The target is an aspartate/glutamate racemase family protein from Lactobacillales.

Target sequence: MVIEAAKKLEKKGVRAIVGACGYFNHIQEQVRDAVAVPVYLSSVLQIPLIKMGLKPDQKIAVLVADGEGASADFFAKTNASISDCIVKEIGSLDSFAPIRYNKPFLDNGRLKSDLVAVVQDLQANHPEIGAILLECSDLPPYAAALHRETGLPVFDFTTLINWGHSAVVRREFYGYM

Starting minibinder sequence: MAFYVYDLDGNLLRLSRDELSADNDDFYVEEDDDGDLDVYSLDGRFLAAISPDGLGIVFADDN

A model of the two together, with the target as the first chain:
Amino acid sequence: MVIEAAKKLEKKGVRAIVGACGYFNHIQEQVRDAVAVPVYLSSVLQIPLIKMGLKPDQKIAVLVADGEGASADFFAKTNASISDCIVKEIGSLDSFAPIRYNKPFLDNGRLKSDLVAVVQDLQANHPEIGAILLECSDLPPYAAALHRETGLPVFDFTTLINWGHSAVVRREFYGYM
Amino acid sequence: MAFYVYDLDGNLLRLSRDELSADNDDFYVEEDDDGDLDVYSLDGRFLAAISPDGLGIVFADDN
């Protein structure tokens, strides 16, 4: 299913393939090996690079929709260690229910406030947190508030896709002419 | 489901399905037989494709 979808996208002439769903991390290697274009299926693939920018005793707060899926095996599939992370499940928040169950109404202000409160509590209890990673591609709308209210760098699907996009859609520099 | 698309200025947009299909000055979308959403600049350059399986944003050469 996903491998065949990736091959079809490649035939259309795409320069890279990214995944908007965290569970695609389980098939990252299989899809990567099936196509000739770069493949980045999950925001958690950024963890090794984020870790390189942190002090050795710092950790990454990873917000996930489904805590059962965020196992040590899940992180190991991306060359990441769960021991570098503090995993926080947010999918049980009442304010997140419209996203989790695909409902037509989402109170963005309430979800923003709840996510800020969750991360501020994590920061207070875990001073070793040096970065935030939003695993779910529905969370980027809240990244600016999380950065503002914690002072921590925030990584998400948009930081992944901007990074990948910039590598395959290069722009010429102007200003020497 | 949210859709991530670059406009012609290089800004990353986050759109609903209805917003993706709405008239705008940057791109239009065509759905193919398999349900992929193919994104084109108004002058017909292929910009991206988005699969129904949630393989999200796909980058295309704008030249």

All structures here, and all verdicts on whether binding grows, fades or holds, are computed rather than measured.

## Mutant 1: L12Q and D34W

The binder's Leu12 rests against target Thr158 and Ile161, and its Asp34 forms a salt bridge with target Lys8. Are L12Q and D34W bad news for binding?

Prediction: Yes, binding suffers. No reliable bound arrangement emerges. Losing either the hydrophobic contact or the charge pair could be responsible. The starting sequence remains the working design, on which further mutants are built.

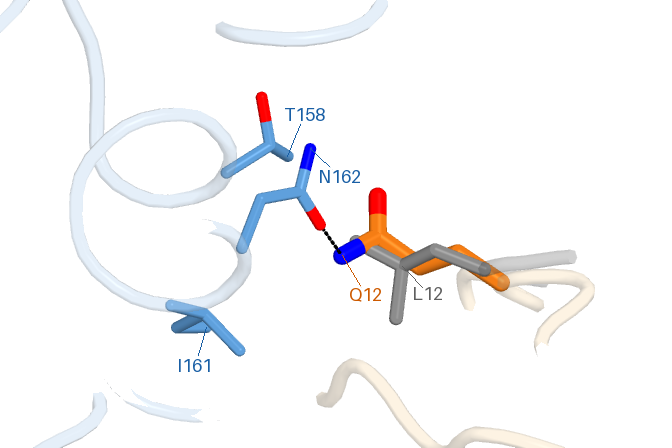
L12Q beside target Thr158, Ile161 and Asn162, with the old side chain gray, the new one orange and target residues blue. In every panel, a dashed line is a polar contact in that particular model; the description keeps to bonds found in a majority of the models.

## Mutant 2: D62N

Binder Asp62, in a loop, only grazes target Val169. Suppose D62N is introduced: what happens to binding?

Prediction: Probably little change. Asn62 brushes target Arg15 and Val169, so the charge seems dispensable here. The mutation is not kept.

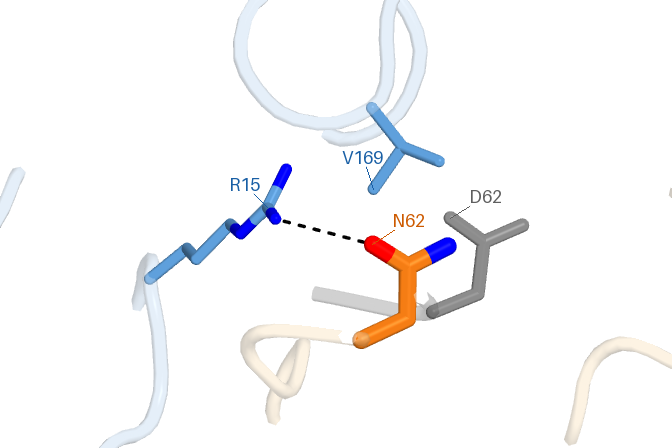
D62N near target Arg15 and Val169.

## Mutant 3: I57V and D62N

Ile57, on the binder's sixth strand, leans on target Phe157 and Ile161, while binder Asp62 skims target Val169. Do I57V and D62N bring stronger binding than the working design's?

Prediction: No, binding roughly matches it. Val57 lightly touches target Ala16 and Val18, and Asn62 has no lasting partner. The isoleucine's packing appears nonessential. Neither mutation is kept.

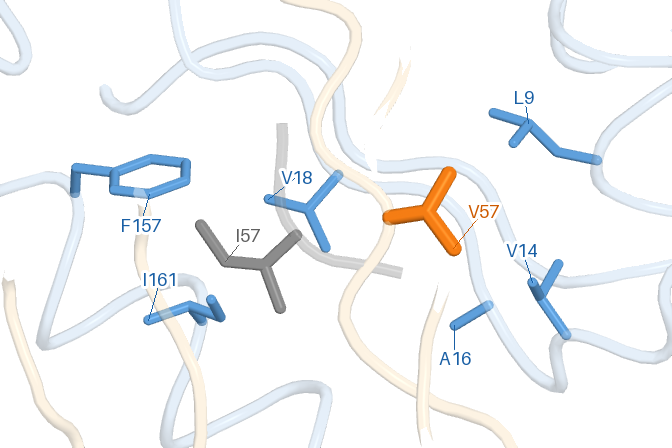
I57V among target Leu9, Val14, Ala16, Val18, Phe157 and Ile161.

## Mutant 4: Y4S and Y6V

On the binder's first strand, Tyr4 hydrogen-bonds to the backbone of target Ser137 and contacts Phe157 and Thr158. Binder Tyr6 hydrogen-bonds to target Ile161 and Asn162 and lies against Ile161 and His165. Do Y4S and Y6V do anything to binding?

Prediction: Yes, they weaken it. The binder cannot be placed with confidence. The smaller side chains plausibly leave this surface uncovered, though their separate effects are unknown. Both tyrosines stay.

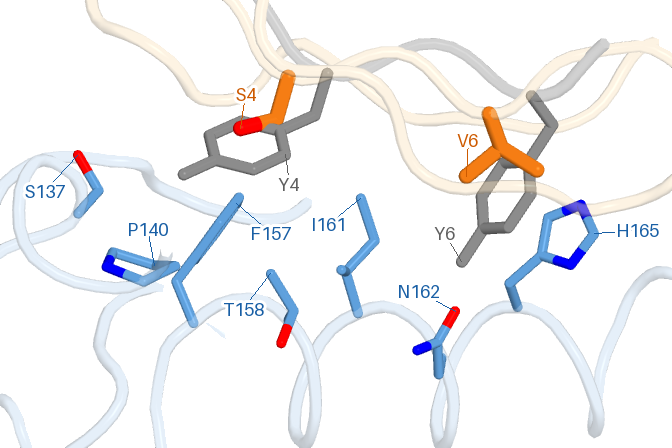
Y4S and Y6V laid onto the earlier pose, with target Ser137, Pro140, Phe157, Thr158, Ile161, Asn162 and His165.

## Mutant 5: A2P

Binder Ala2 sits in a loop without persistent target contact. How does predicted affinity change with A2P?

Prediction: It holds steady. Pro2 just reaches target Ser137 and Asp138, probably too lightly to matter. Ala2 stays.

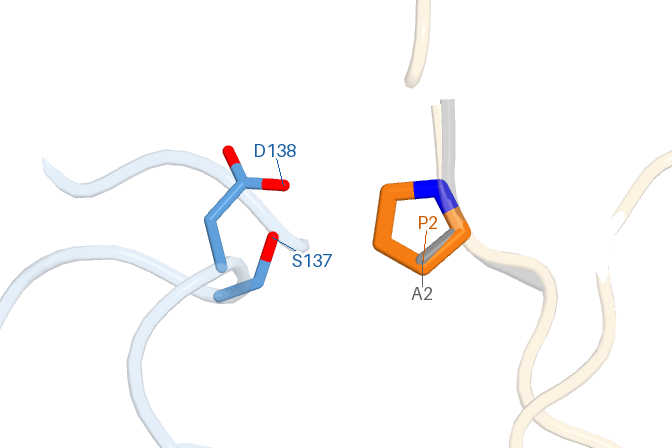
A2P near target Ser137 and Asp138.

## Mutant 6: Y6L and I57V

Binder Tyr6 engages target Ile161, Asn162 and His165, and binder Ile57 meets target Phe157 and Ile161. Do Y6L and I57V spell trouble for binding?

Prediction: Yes, binding suffers. No dependable complex emerges. Since mutant 3 tolerates I57V, suspicion falls on Y6L or on the combination, which alters two neighbors of target Ile161 at once. Both are dropped.

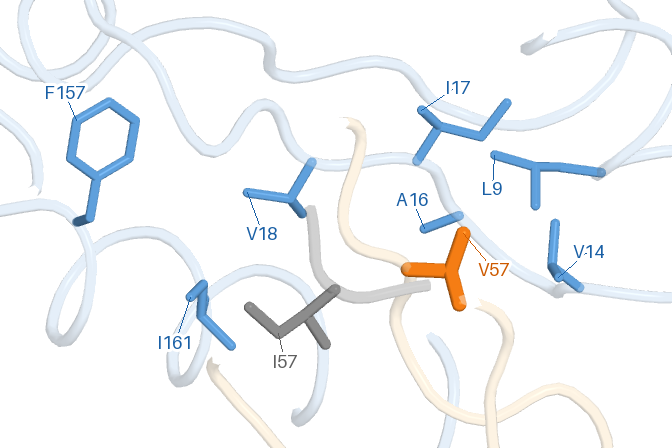
I57V with target Leu9, Val14, Ala16, Ile17, Val18, Phe157 and Ile161.

## Mutant 7: I57G and D61Y

Binder Ile57 contacts target Phe157 and Ile161, and the binder's loop residue Asp61 forms a salt bridge with target Arg15. Suppose I57G and D61Y go in: how does binding respond?

Prediction: Probably hardly at all. Gly57 makes only faint contacts and Tyr61 none that last. Binder Val58 loses its packing and Phe59 its backbone bond to target Arg15, while binder Ala60 gains target Val169. The contacts do not explain why these losses cost so little. The working design stands.

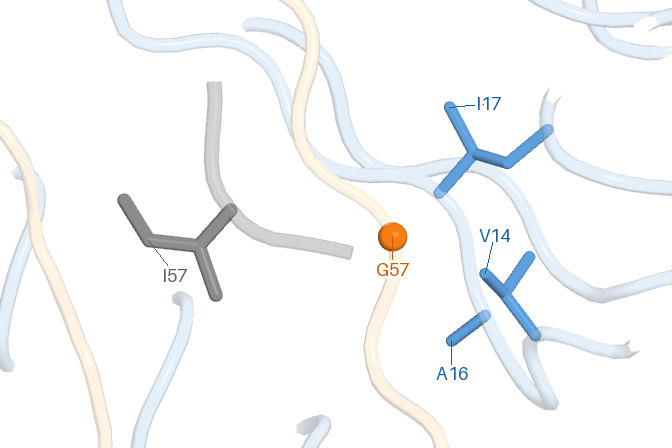
I57G with target Val14, Ala16 and Ile17, the old binder laid onto the new pose.

## Mutant 8: G56L and D62N

Gly56, on the binder's sixth strand, shares a backbone hydrogen bond with target Val18, and binder Asp62 grazes target Val169. Do G56L and D62N bring stronger binding than the working design's?

Prediction: Yes, stronger binding results. Leu56 settles against target Val2, Ala5, Ala6, Leu9 and Phe24, a hydrophobic patch previously held by binder Leu55, which now contacts target Ala20. This suggests the segment slides by one residue. Asn62 meets target Val169 and hydrogen-bonds to the Arg170 backbone. Elsewhere, the binder gains contacts with target Leu9 and Lys12 and loses some with Lys8 and Thr158.

D62N alone is neutral, so the added leucine is probably needed, although the asparagine may help in this setting. Both mutations enter the working design.

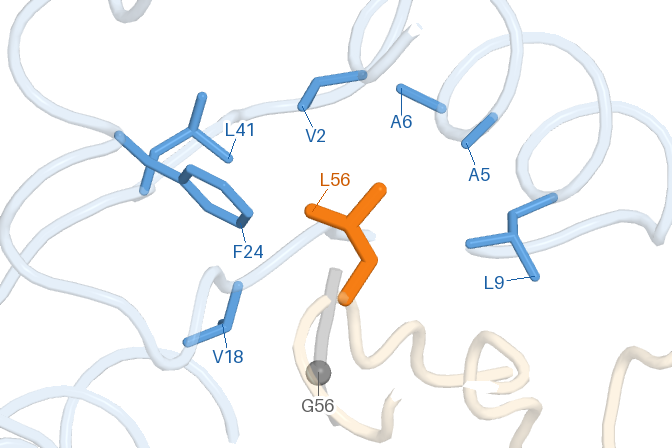
G56L among target Val2, Ala5, Ala6, Leu9, Val18, Phe24 and Leu41.

## Mutant 9: D34Y

The binder's loop residue Asp34 lies against target Lys8. Does D34Y affect binding at all?

Prediction: Yes, it weakens it greatly. Tyr34 still touches Lys8, but the binder shifts, and its Leu55 loses a backbone hydrogen bond to target Ala20. A small acid likely suits the positive lysine better than a bulky ring does. Asp34 stays.

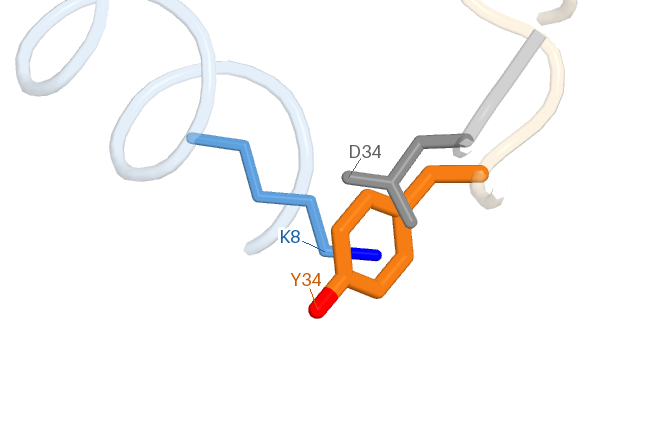
D34Y beside target Lys8.

## Mutant 10: Y4E and S51N

Binder Tyr4 bonds to the target's Ser137 backbone and rests on Phe157, while binder Ser51 skims target Leu9. What change in predicted affinity follows Y4E and S51N?

Prediction: It falls sharply. No trustworthy pose is found. A charge beside hydrophobic Phe157 is a plausible cause, but S51N may share the blame. Neither is kept.

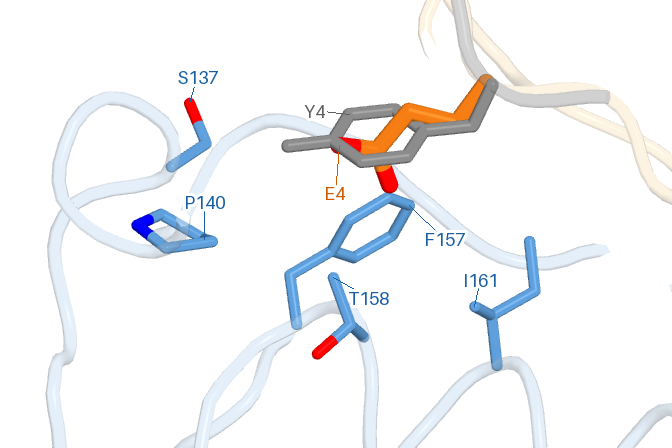
Y4E with target Ser137, Pro140, Phe157, Thr158 and Ile161.

## Mutant 11: D36L

Asp36, on the binder's fourth strand, touches target Leu9 and Lys12. Is D36L bad news for binding?

Prediction: Yes, binding suffers. Leu36 contacts target Lys8, Leu9 and Lys12, but binder Ala49 loses Lys12, and binder Tyr6 loses its bond to the target's Asn162 backbone. Negative charge near the lysines seems worth more than extra packing. Asp36 stays.

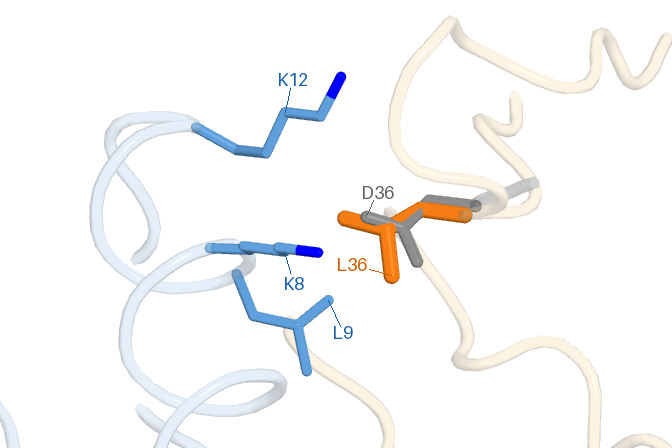
D36L against target Lys8, Leu9 and Lys12.

## Mutant 12: A60W

The binder's loop residue Ala60 lightly brushes target Gly13, Val14, Arg15, Val168 and Val169. Suppose A60W is introduced: what becomes of binding?

Prediction: It probably weakens. Trp60 only grazes target Gly13, Arg15 and Val169, and contacts elsewhere with target Leu9, Lys12 and Asn162 lapse. The large ring apparently finds no pocket and may nudge the binder aside. Ala60 stays.

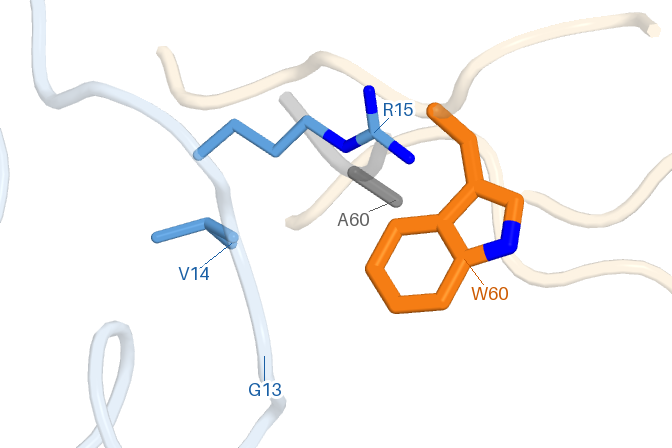
A60W near target Gly13, Val14 and Arg15.

## Mutant 13: Y4T

Binder Tyr4 reaches the backbone of target Ser137 and lies against Phe157. Does Y4T give stronger binding than the working design's?

Prediction: No, binding weakens severely. The complex has no convincing arrangement. This lone mutation shows that position 4 matters in the model: threonine has a hydroxyl too, but presumably lacks the reach and broad surface of the ring. Tyr4 stays.

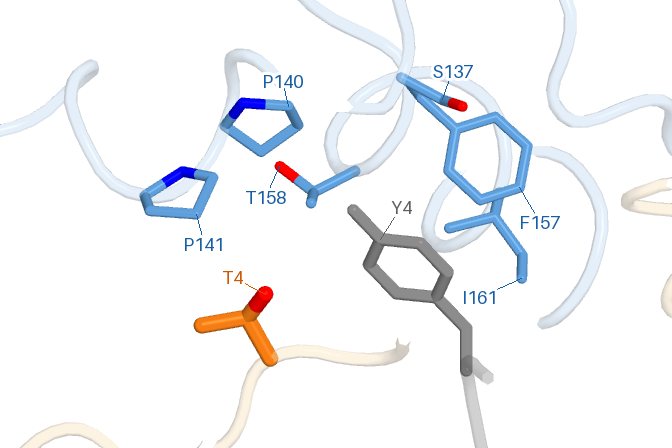
Y4T laid onto the earlier pose, with target Ser137, Pro140, Pro141, Phe157, Thr158 and Ile161.

## Mutant 14: Y4F and I57T

Binder Tyr4 engages target Ser137 and Phe157. Binder Ile57 now pairs its backbone with target Val18 while contacting Phe157 and Ile161. Do Y4F and I57T make any difference to binding?

Prediction: Yes, they weaken it greatly. Phe4 meets target Phe157 and Ile161 without the Ser137 bond. Thr57 keeps the backbone pairing but loses the packing, and binder Asn62 lets go of target Val169 and Arg170. The missing tyrosine hydroxyl, a polar threonine in hydrophobic surroundings, or both could be responsible. Neither mutation is kept.

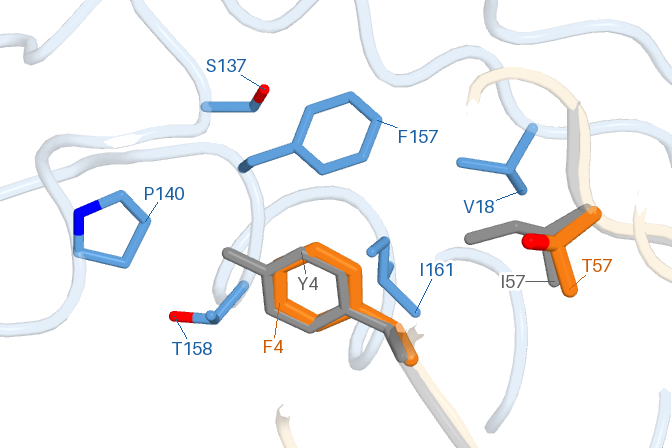
Y4F and I57T with target Val18, Ser137, Pro140, Phe157, Thr158 and Ile161.

## Mutant 15: V58A

Val58, on the binder's sixth strand, presses against target Leu9, Val14 and Ile17. How does predicted affinity respond to V58A?

Prediction: It rises sharply. Ala58 retains target Leu9 and Val14 but not Ile17, and binder Tyr4 loses its bond to target Ser137, which is evidently dispensable here. Lost contacts do not explain a gain; perhaps the smaller side chain lets the strand seat more comfortably. V58A joins the working design.

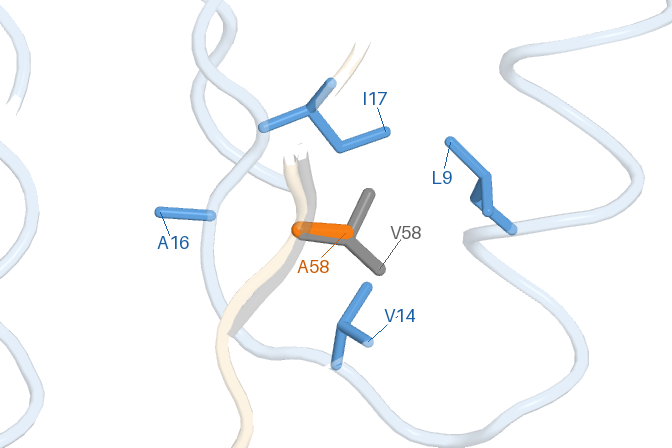
V58A beside target Leu9, Val14, Ala16 and Ile17.

## Mutant 16: Y6V

Binder Tyr6 lies against target Ile161 and His165 and hydrogen-bonds to Asn162. Is Y6V bad news for binding?

Prediction: No, the news is neutral. Val6 keeps only the His165 contact, so the ring and its hydrogen bond appear optional in this design. The mutation is not carried forward.

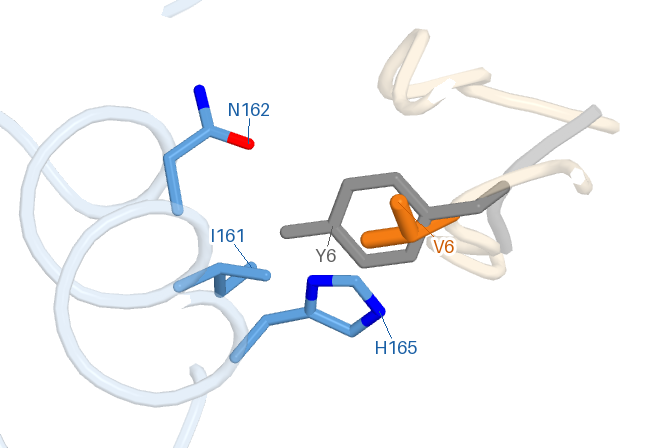
Y6V with target Ile161, Asn162 and His165.

## Mutant 17: L37F and L55S

Leu37, on the binder's fourth strand, has no stable target contact. Its loop residue Leu55 pairs backbones with target Ala20 and touches Ala20, Cys21 and Phe24. Suppose L37F and L55S are made: what happens to binding?

Prediction: Probably very little. Phe37 finds no partner either, while Ser55 preserves the backbone bond and the Phe24 contact, which may be enough. Neither is adopted.

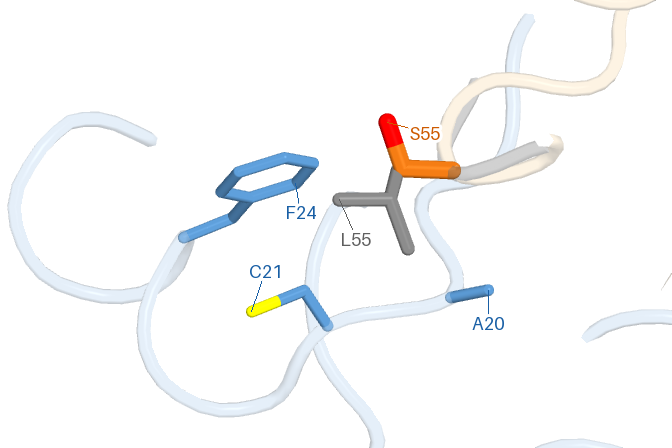
L55S beside target Ala20, Cys21 and Phe24.

## Mutant 18: L55S

Binder Leu55 again starts against target Ala20, Cys21 and Phe24. Does L55S alone bring stronger binding than the working design's?

Prediction: No, binding stays about level. Ser55 holds the Ala20 backbone bond and touches Phe24, suggesting that the main chain matters more here than hydrophobic bulk. Leu55 stays.

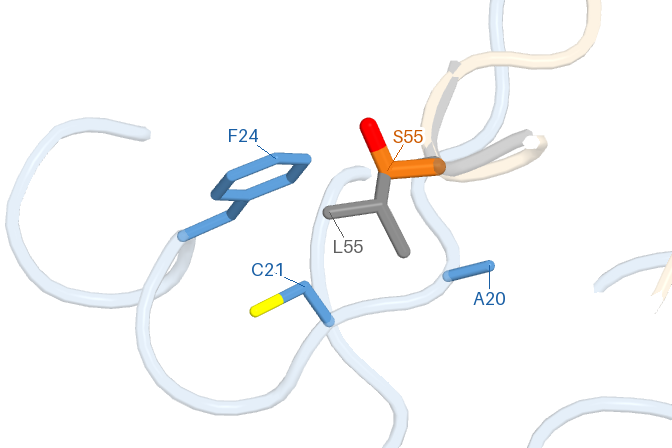
L55S alone, with target Ala20, Cys21 and Phe24.

## Mutant 19: Y4Q and Y6M

Binder Tyr4 now rests on target Ala20 and Ile161, and binder Tyr6 engages target Ile161, Asn162 and His165. Do Y4Q and Y6M do anything to binding?

Prediction: Yes, they weaken it greatly. Gln4 scarcely reaches target Phe157, and Met6 makes no lasting contact. Given the single mutations Y4T and Y6V, losing the ring at position 4 is the likelier cause, though this pair cannot prove it. Both are dropped.

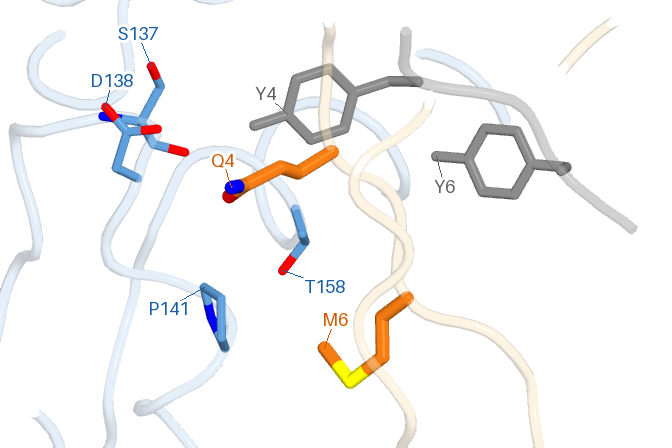
Y4Q and Y6M with target Ser137, Asp138, Pro141 and Thr158, the old binder laid onto the new pose.

## What this target wants

The best design carries G56L, V58A and D62N. It has a confidently modelled interface and is predicted to bind far better than the starting design.

Final sequence: MAFYVYDLDGNLLRLSRDELSADNDDFYVEEDDDGDLDVYSLDGRFLAAISPDGLLIAFADNN

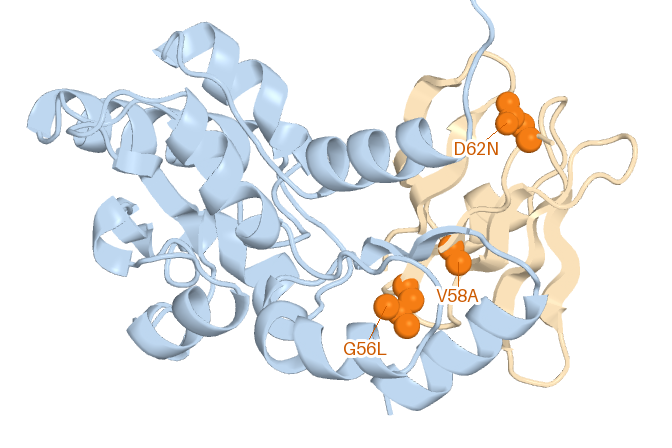
The final complex, with the target pale blue, the binder pale orange and side chains that differ from the start as orange spheres.

The predictions favor a binder that extends the target's beta sheet, with the backbones of binder Leu55, Ile57 and Phe59 bonding along target Arg15 to Ala20. Side chain size matters along this segment: leucine at binder position 56 covers the hydrophobic patch around target Ala5, Leu9 and Phe24, while alanine is preferred to valine at 58. Binder Phe59, never varied, lies against target Val18, Ile161 and His165, and Asn62 reaches target Val169 and Arg170.

On either side, the predictions favor tyrosine at binder position 4, against target Ala20 and Ile161, and aspartates at binder positions 34 and 36, near target Lys8 and Lys12. Binder positions 6, 55 and 57 tolerate smaller residues in some settings, with no predicted gain. The changes to avoid, by these predictions, are replacing Tyr4, swapping those aspartates for bulky uncharged residues, and putting tryptophan at position 60.